# Minibinder variants against the 8-oxo-dGTP pyrophosphatase MutT

The target is MutT, a NUDIX-family 8-oxo-dGTP pyrophosphatase from Flavobacteriaceae.

Target sequence: MLRLRELENLDIEQKKPKQAAVMAVFYPGLQEETRFVLILRKTYRGVHSNQIGFPGGRVEEHDEDLMQTALRETEEEVGIPRSEVTVLRELTRLYIPPSNFWVQPYMGLMQRTPQLVPQEEEVESVLEIDLDEFMSESCLTTQTLSTSYAKDISVPAFLLSGHVVWGATAMMLSEMKDILKQTL

Starting binder sequence: MTIKEAFELFKKFFPEEFETEEEFIDYLSAPRHPRFYYDFFRENFSREEALLKALSAVLMDFLEEYLDLLTEEIKEKIRKVLEIMRENS

The two are predicted to dock like this:
């Protein structure tokens, strides 16, 4: 019996583990083009694009579930009112074995153009991504990156609006793109 | 280094996470996050090489994650694993 498989089958809520949630929120831009947001966080100043991700954060005591965590953090970080977001579905959870930590991504929809307000303490900038650009065949490529912990690592990355998005965010983007291809 | 050697190295720093090499390999090739890298590398590398590259990439993601989910103690262990893997590549 595998320890990792046991953890995947356990009721996470019964253990009250460390959990986080993130959200991809889609909305119409001012020209009615569909967009979603990523953020560049202030707390990561290392090698490029590794600080770009979806709005989100850790569960807090008053969150009723992980969906509410994603909605609350999205509102706090980019100013999208949680009451205007319809959550469409979950994406696959990301598991971090060294800490028994789970990250639950969601996809949501807001039917009007938000006023985006970056949270001053944590968000360097809000990145609006054109859905048509994201869905193009040309945005996924190989990048050679160096970080404070490793040199010259080749990884898959999305090139979006002049930004290199890699890592767990790119994994979530890849799954989202597959889902959107099947439903659009 | 071999995937068996990588498993033993990882287990040295995180002894309770995987009991067997099979569990470790399943993690690197079955969950969506490590599978994203494994599938990417598998296009041009052998199974064993792709597993090792996927391990390195996933550990890098844990060090660089933007949600502040890991303690510095855990990050130090991950850094040490990556250093040893690089020295033995």
């Amino acid at each position: 019996m595998l320890r990792l498989r046991e953890l995947e089958n356990l009721d996470i809520e019964q253990k009250k583990p460390k959990q986080a949630a993130v959200m991809a929120v889609f909305y119409p831009g001012l020209q009615e083009e569909t967009r979603f947001v990523l953020i560049l966080r202030k707390t990561y100043r290392g090698v490029h694009s590794n600080q770009i991700g979806f709005p989100g954060g850790r569960v807090e005591e008053h969150d009723e579930d992980l969906m509410q965590t994603a909605l609350r953090e999205t509102e706090e970080e980019v100013g999208i009112p949680r009451s205007e977001v319809t959550v469409l579905r979950e994406l696959t959870r990301l598991y971090i074995p060294p800490s028994n930590f789970w990250v639950q991504p969601y996809m949501g929809l807001m039917q009007r153009t938000p006023q985006l307000v970056p949270q001053e303490e944590e968000v360097e900038s809000v990145l609006e991504i054109d859905l048509d650009e994201f869905m193009s065949e040309s945005c996924l490529t190989t990048q050679t990156l160096s970080t404070s912990y490793a040199k010259d690592i080749s990884v898959p990355a999305f090139l979006l609006s002049g930004h290199v998005v890699w890592g767990a965010t790119a994994m979530m983007l890849s799954e989202m793109k597959d889902i959107l291809k099947q439903t659009l | 280094m071999t995937i068996k050697e990588a498993f033993e190295l990882f287990k040295k720093f995180f002894p309770e996470e995987f009991e067997t090499e099979e569990e470790f390999i399943d993690y690197l090739s079955a969950p969506r996050h490590p599978r994203f890298y494994y599938d990417f590398f598998r296009e041009n590398f052998s199974r064993e090489e792709a597993l090792l590259k996927a391990l390195s990439a996933v550990l890098m993601d844990f060090l660089e994650e933007y949600l502040d989910l890991l303690t510095e103690e855990i990050k130090e262990k991950i850094r040490k694993v990556l250093e040893i893997m690089r020295e033995n590549s």

All structures and binding outcomes here are computed predictions, not laboratory measurements.

## Y27F and E65V

True or false: the Y27F/E65V variant is predicted to bind less tightly than the starting design, our first baseline. True, by a wide margin, so the baseline stays.

Binder Tyr27 rests on target Pro97 and hydrogen-bonds to the backbone of target Tyr95, while binder Glu65 has no lasting partner. Phenylalanine keeps the ring but lacks the hydroxyl, so losing that bond is a plausible cause. The variant cannot be placed reliably on the target, however, and neither change is tested alone.

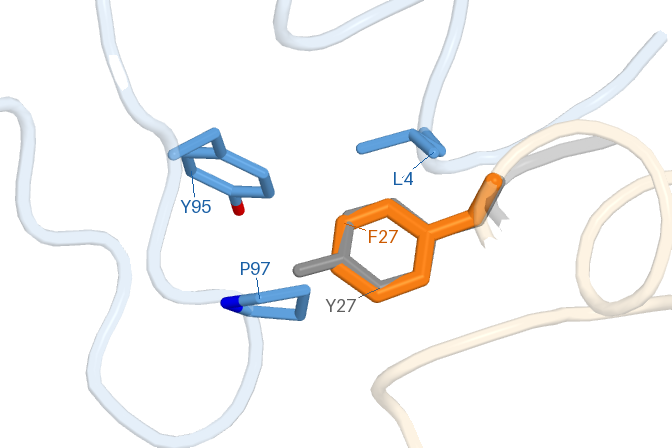
Y27F overlaid on the baseline pose, with the old side chain gray, the new one orange and target Leu4, Tyr95 and Pro97 blue. These views use one predicted model apiece and draw its polar contacts as dashes; a bond that most other predictions lack is treated as absent in the text.

## F40V and D68L

Does the F40V/D68L variant hold on to the target more tightly? Seemingly not; its predicted grip loosens greatly, and both changes are dropped.

Binder Phe40 covers target Thr142, Val155 and Pro156, whereas the smaller valine reaches only Pro156. The backbone of binder Asp68 hydrogen-bonds to target Arg58, but Leu68 finds no stable contact. The binder also shifts, perhaps because separate footholds weaken at once.

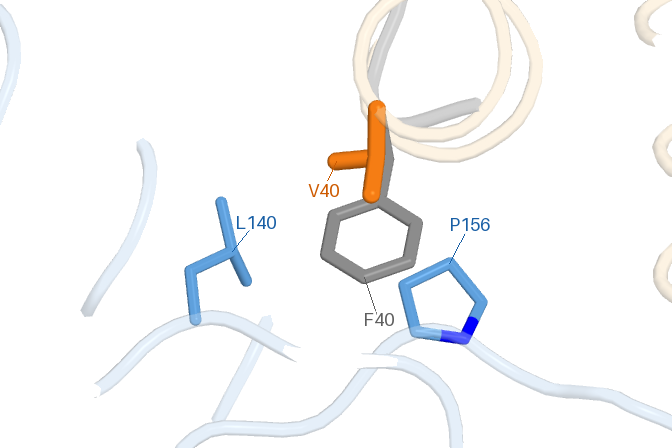
F40V near target Leu140 and Pro156, with the old binder overlaid on the new pose.

## H33M and E64V

Say we engineer H33M and E64V into the binder. Gain, loss, or no real change in binding? A large predicted loss, so the baseline stands.

Binder His33 lies against target Leu94, Ala168 and Met171, and binder Glu64 against target Thr147 and Trp166. The variant docks differently, with its Met33 beside target Glu8 and its Val64 just grazing target Thr147. Making a polar side chain hydrophobic does not appear to ensure a better fit, even among nonpolar neighbors.

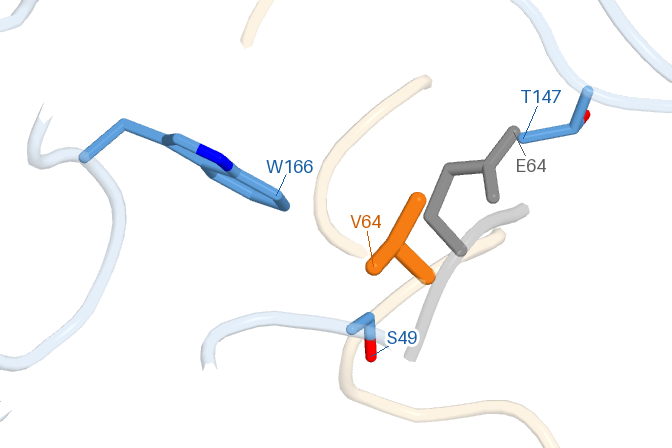
E64V near target Ser49, Thr147 and Trp166, with the old binder overlaid on the new pose.

## F41Y and L69R

Should F41Y/L69R be considered a gain-of-binding variant? No, predicted binding falls sharply, and the pair is set aside.

Binder Leu69 nestles among target Ala20, Arg58 and Phe101, a largely nonpolar site whose positive charge probably disfavors another arginine. The binder takes a different pose, in which its Arg69 hydrogen-bonds to target Gln14. Binder position 41 trades target Ser154 for Val155 and Pro156.

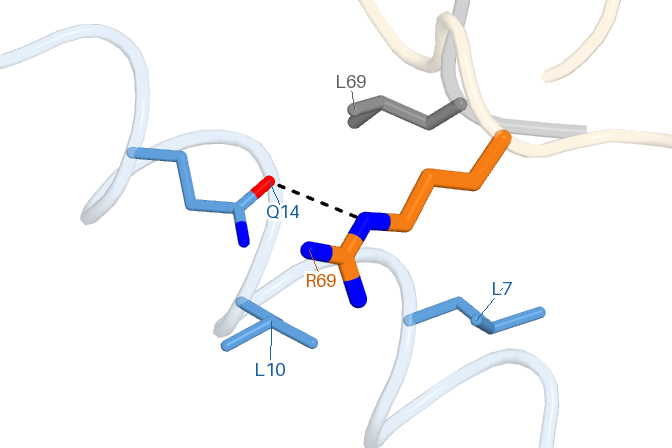
L69R near target Leu7, Leu10 and Gln14, with the old binder overlaid on the new pose.

## F14R and Y27M

True or false: the F14R/Y27M variant is expected to bind less tightly than the baseline. True, far less tightly, so neither change is kept.

Binder Phe14 and Tyr27 sit against target Pro98 and Pro97, respectively. Aromatic faces generally pair well with proline rings, and this step removes both faces along with the hydroxyl that can bond to target Tyr95. That may explain the loss, though no dependable pose emerges to show the new contacts.

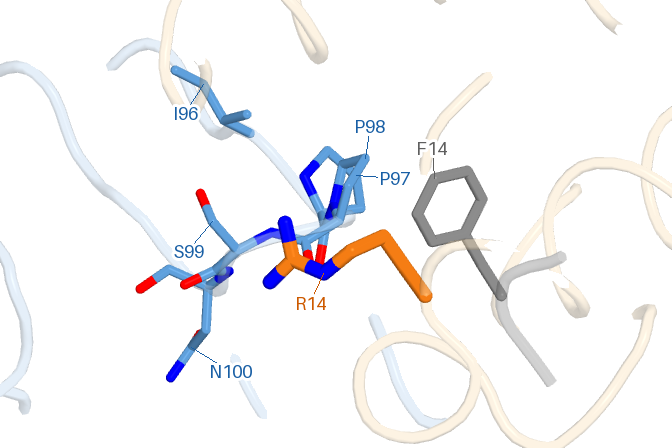
F14R overlaid on the baseline pose, near target Pro97, Pro98 and Ser99.

## F14H and R32Q

Does the binder hold on more tightly with F14H and R32Q? Seemingly not; its modelled grip is much looser, and the baseline remains.

Binder Arg32 forms a salt bridge with target Asp178 and lies along Thr92, Met171 and Glu175. Neutral glutamine cannot supply that charge pairing, and histidine offers target Pro98 a more polar ring than binder Phe14 does. Either could matter, but the variant's placement is too uncertain to tell.

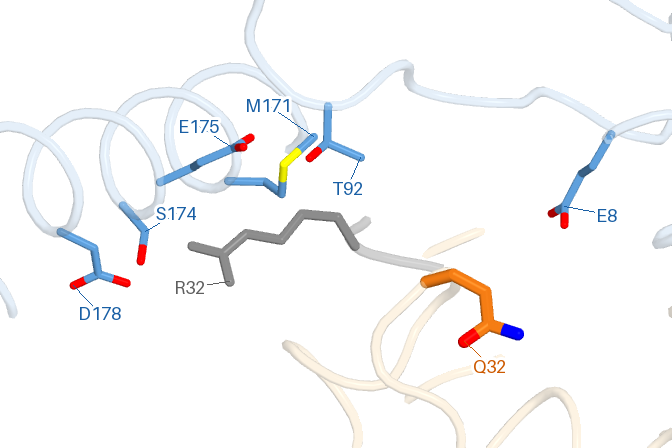
R32Q overlaid on the baseline pose, near target Thr92, Met171, Glu175 and Asp178.

## F36L and L63F

Say we introduce F36L and L63F. Gain, loss, or no real change? A heavy loss in computed binding, so the pair is discarded.

Binder Phe36 spans target Pro156, Ala170, Met171 and Ser174, and binder Leu63 meets target Tyr149. Leucine may underfill the first site, or phenylalanine may crowd the second. With no trustworthy pose for the variant, both ideas remain conjecture.

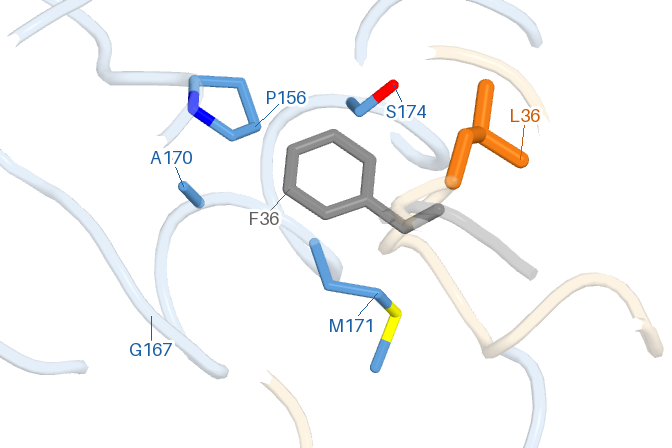
F36L overlaid on the baseline pose, near target Pro156, Ala170, Met171 and Ser174.

## P31Y and R86K

Should P31Y/R86K be considered a gain-of-binding variant? Yes, it gains a great deal of predicted binding and becomes the baseline.

In a binder loop, Pro31 only brushes target Glu8. The larger Tyr31 leans on target Glu8 and Ile12 and hydrogen-bonds to Asp11. In helix 5, binder Arg86 has no regular partner, whereas Lys86 lies along target Ala150 and Lys151 and hydrogen-bonds to the backbone of Ser148.

Binder Phe41 also moves from target Ser154 to Ile153, where binder Lys53 joins it. Both changes extend the interface, so neither can take sole credit.

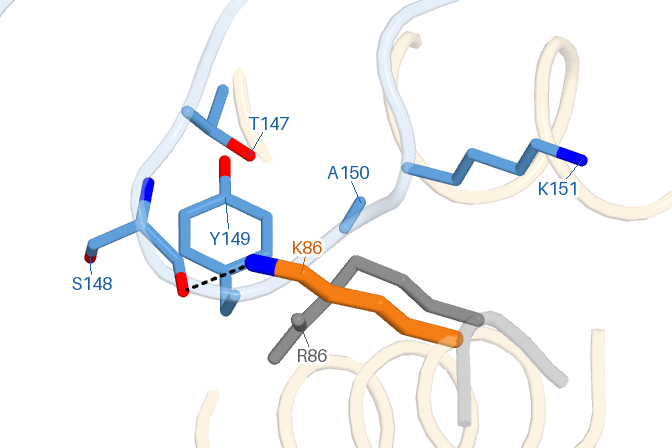
R86K near target Ser148, Tyr149, Ala150 and Lys151.

## F62Y and L69E

True or false: the F62Y/L69E variant has weaker predicted binding than the baseline. True, much weaker, and it is not carried forward.

Binder Phe62 sits on the nonpolar target stretch Ile96, Pro97 and Pro98. As the binder shifts, Tyr62 keeps the prolines but exchanges target Ile96 for Leu4. Binder Glu69 leaves the site that leucine fills and only skims target Ser99. A charged group seems ill suited to that site, even one that could pair with target Arg58.

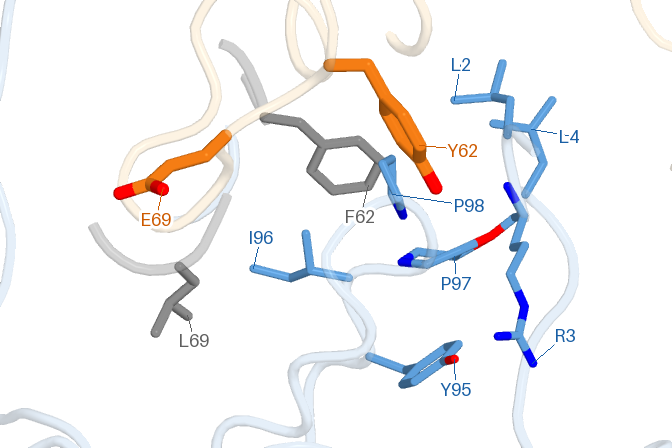
F62Y and L69E, with target Leu4, Ile96, Pro97 and Pro98.

## L69F and R79E

Does the L69F/R79E variant grip the target more tightly? Seemingly not; its predicted hold loosens, leaving the baseline in place.

Binder Phe69 retains target Ala20, Arg58 and Phe101 and adds Ile96 and Val103, but loses leucine's backbone hydrogen bond to target Ser99. Binder Tyr66 loses its bond to target Arg41, and binder Leu67 leaves target Val22, suggesting that the ring disturbs the loop. Binder position 79 still touches target Tyr149, though its charge reversal may contribute, as may the new closeness of binder Lys75 to the like-charged target Arg45.

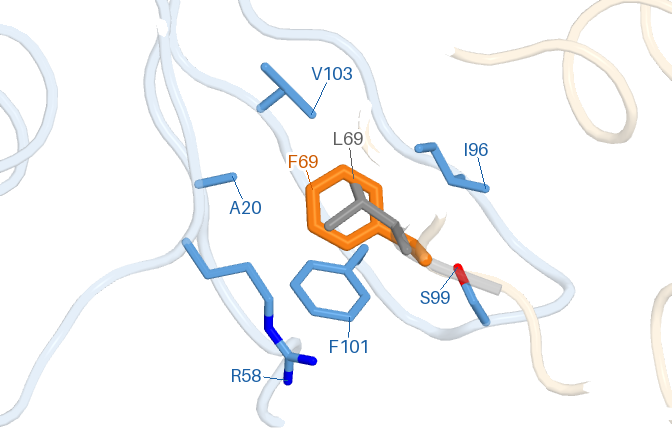
L69F among target Ala20, Arg58, Ile96, Phe101 and Val103.

## I74F and L82K

Say we build I74F and L82K into helix 5. Gain, loss, or no real change? A steep predicted loss, so neither is retained.

Binder Ile74 touches target Pro98 and Ser99, but Phe74 keeps only Pro98. Binder Leu82 touches target Tyr149 and Ala150, but Lys82 keeps only Tyr149. The binder moves and loses hydrogen bonds to target Ala168 and Arg41. Compact aliphatic side chains may seat this helix better than a bulky ring or a charge.

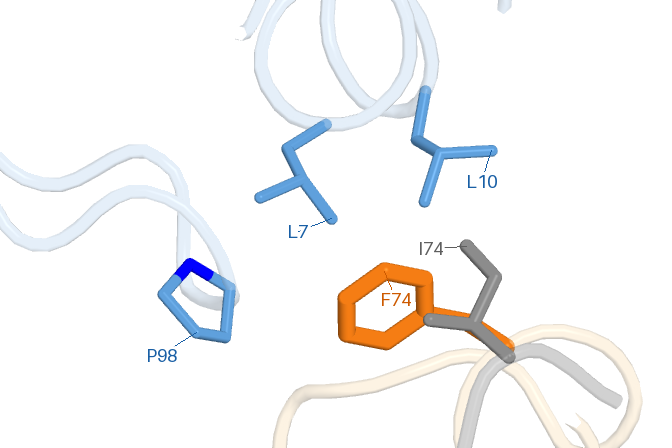
I74F near target Leu7, Leu10 and Pro98, with the old binder overlaid on the new pose.

## D61S and Y66P

Should D61S/Y66P count as a gain-of-binding variant? Yes, predicted binding improves, and both changes join P31Y and R86K in the baseline.

Binder Ser61 stays against target Gly167 but gives up aspartate's hydrogen bond to the backbone of Ala168. Binder Pro66 fits against target Gln51, Ile52 and Gly53, adding Ile52 while giving up tyrosine's hydrogen bonds to target Arg41 and Phe54. Elsewhere, binder Phe10, Tyr27 and Tyr31 gain packing against target Pro98, Tyr95 and Thr92, respectively, while some other contacts lapse.

The gain thus comes despite lost hydrogen bonds. Proline may stiffen the loop, and serine may avoid the cost of burying a charge, but this step cannot separate the two.

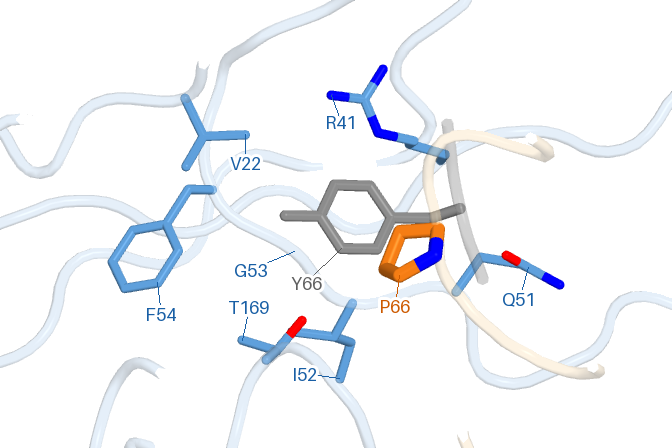
Y66P near target Arg41, Gln51, Ile52, Gly53 and Phe54.

## P66W and K86R

True or false: the P66W/K86R variant is modelled to bind less tightly than the baseline. True, and the drop is large, so Pro66 and Lys86 stay.

Binder Trp66 restores hydrogen bonds to target Arg41 and Phe54 and reaches Met172, but leaves Gln51 and Ile52. Binder Arg86 keeps target Ala150 and Lys151 and adds Tyr149. These local contacts do not explain the loss. The cost may lie farther off, where binder Phe10, Tyr27 and Tyr31 lose their recently gained packing.

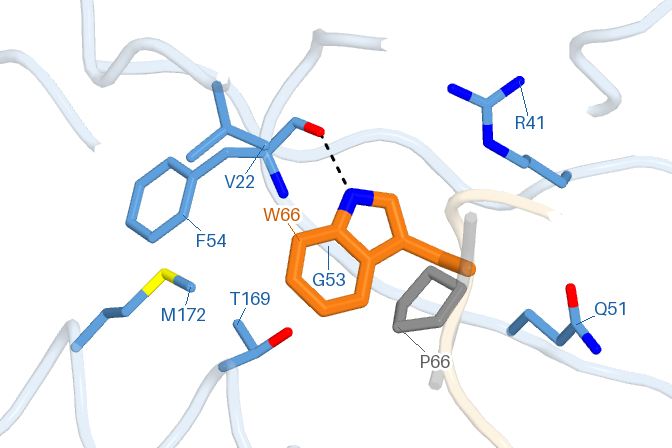
P66W near target Arg41, Gly53, Phe54 and Met172.

## S56E and L69F

Does the S56E/L69F variant hold the target more firmly? Seemingly not; its computed grip slackens greatly, and the baseline is unchanged.

Binder position 56 hardly reaches target Ile153 as either serine or glutamate. Binder Phe69 again picks up target Ile96 and Val103, this time losing Arg58, and binder Phe10, Tyr27 and Tyr31 each lose some packing. Both variants carrying L69F fare worse, which casts suspicion on the ring, although each has a companion change.

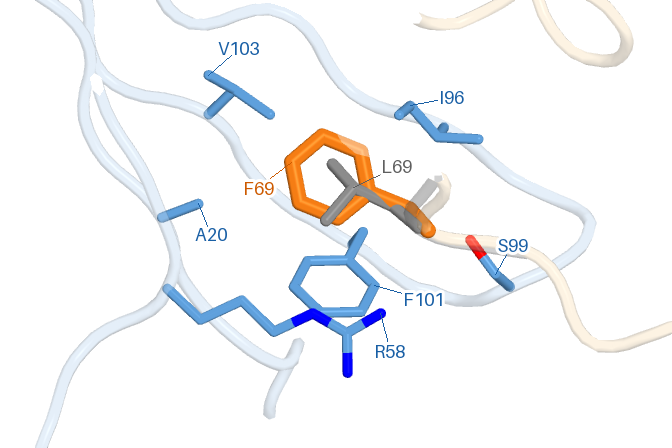
L69F near target Ala20, Ile96, Ser99, Phe101 and Val103.

## M60I and S89D

Say we put M60I and S89D into the binder. Gain, loss, or no real change? No real change is predicted, so the baseline is kept.

Binder Ile60 preserves methionine's contacts with target Leu145 and Ala150 and swaps Thr147 for Trp166, apparently an even trade. At the binder's C-terminus, Asp89 turns serine's glancing contact with target Lys151 into a salt bridge. Such a bridge may be worth little at a chain end, where motion and water compete with it.

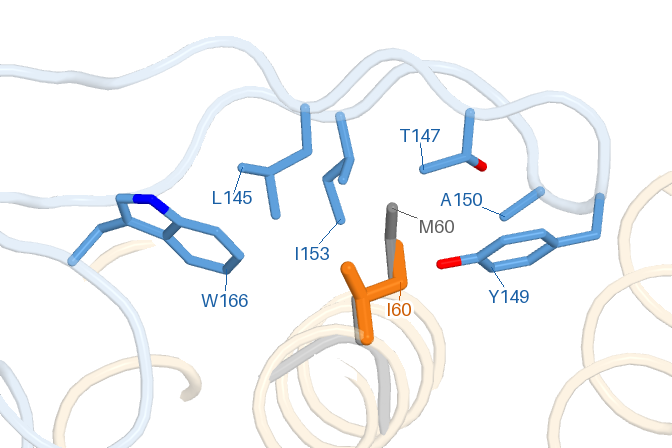
M60I near target Leu145, Thr147, Ala150 and Trp166.

## S61E and L67Y

Should S61E/L67Y be considered a gain-of-binding variant? No, it loses predicted binding, and the pair is dropped.

Binder Glu61 extends beyond target Gly167 to Trp166 and Ala168, hydrogen-bonding to the latter's backbone. Binder Tyr67 replaces leucine's contact with target Gly57 with contacts to Val22, Arg41 and Gly56 and a bond to the Phe54 backbone. Yet binder Phe10, Tyr27 and Tyr31 again lose packing. The larger side chains may improve their local fit at the expense of the whole, or an acid at position 61 may be costly to bury.

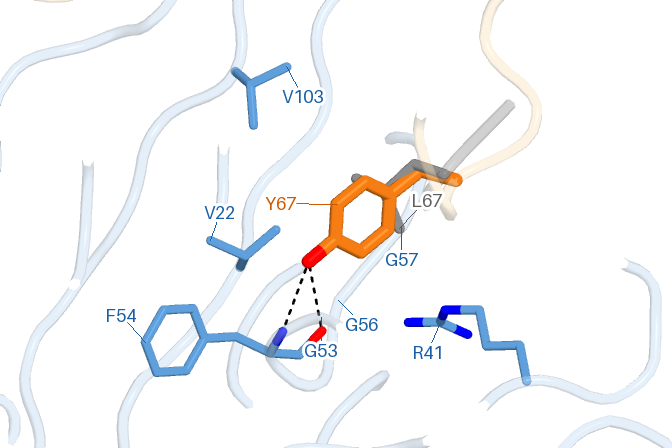
L67Y near target Val22, Arg41, Phe54, Gly56 and Gly57.

## F40H and L67P

True or false: the F40H/L67P variant is predicted to bind less tightly than the baseline. True, far less tightly, so neither change is adopted.

Binder His40 keeps target Thr142 and Pro156 but loses Val155, and neighboring binder Phe41 lets go of target Ile153. Binder Pro67 loses leucine's contact with target Gly57 and finds no steady replacement. Valine at binder position 40 also misses target Val155, which suggests that this patch prefers a broad, nonpolar ring.

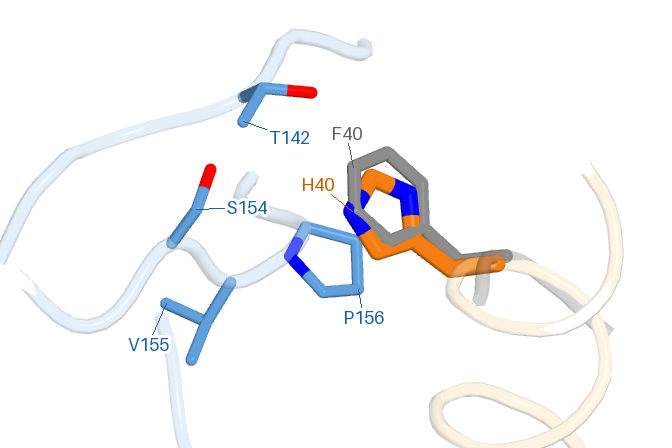
F40H near target Thr142, Val155 and Pro156.

## The overall best design

The best design carries P31Y, D61S, Y66P and R86K. Its predicted binding is far better than that of the start, and its interface is modelled with confidence.

Final binder sequence: MTIKEAFELFKKFFPEEFETEEEFIDYLSAYRHPRFYYDFFRENFSREEALLKALSAVLMSFLEEPLDLLTEEIKEKIRKVLEIMKENS

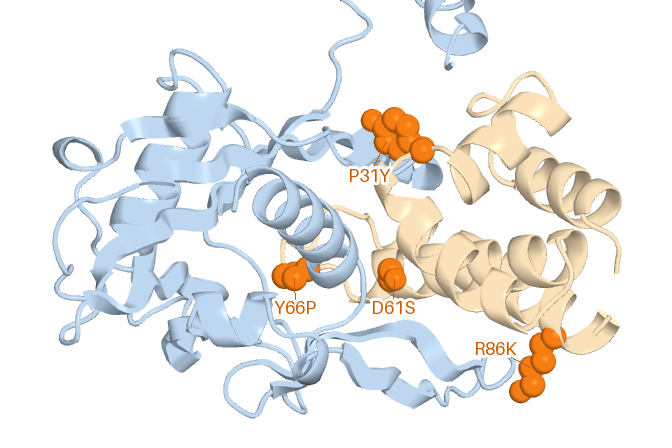
The whole final complex, with the target pale blue, the binder pale orange and the side chains that differ from the start as orange spheres.

## What this target wants from a binder

Because every step pairs two changes, preferences at single positions are inferences.

The predictions favor aromatic rings around target Pro97 and Pro98, supplied by binder Phe10, Phe14, Phe18, Tyr27 and Phe62, with Tyr27 also bonding to the backbone of target Tyr95. They likewise favor binder Phe36, Tyr37 and Phe40 around target Pro156. Binder Tyr31, Arg32 and His33 combine packing with hydrogen bonds near target Thr92, and Arg32 provides a positive charge for target Asp178.

In the binder's 66–69 loop, the favored combination is proline at 66, alongside a small neutral serine at 61, with leucines at 67 and 69. Helix 5 does best with aliphatic Ile74 and Leu82, and with Lys86 beside target Ala150 and Lys151. Binder position 60 appears to accept either methionine or isoleucine.

The predictions disfavor shrinking the interface phenylalanines or making them polar, putting a charge or a ring at binder position 69, and adding bulk at 61, 66 or 67. Above all, they favor a fit across the whole interface over extra hydrogen bonds in one spot.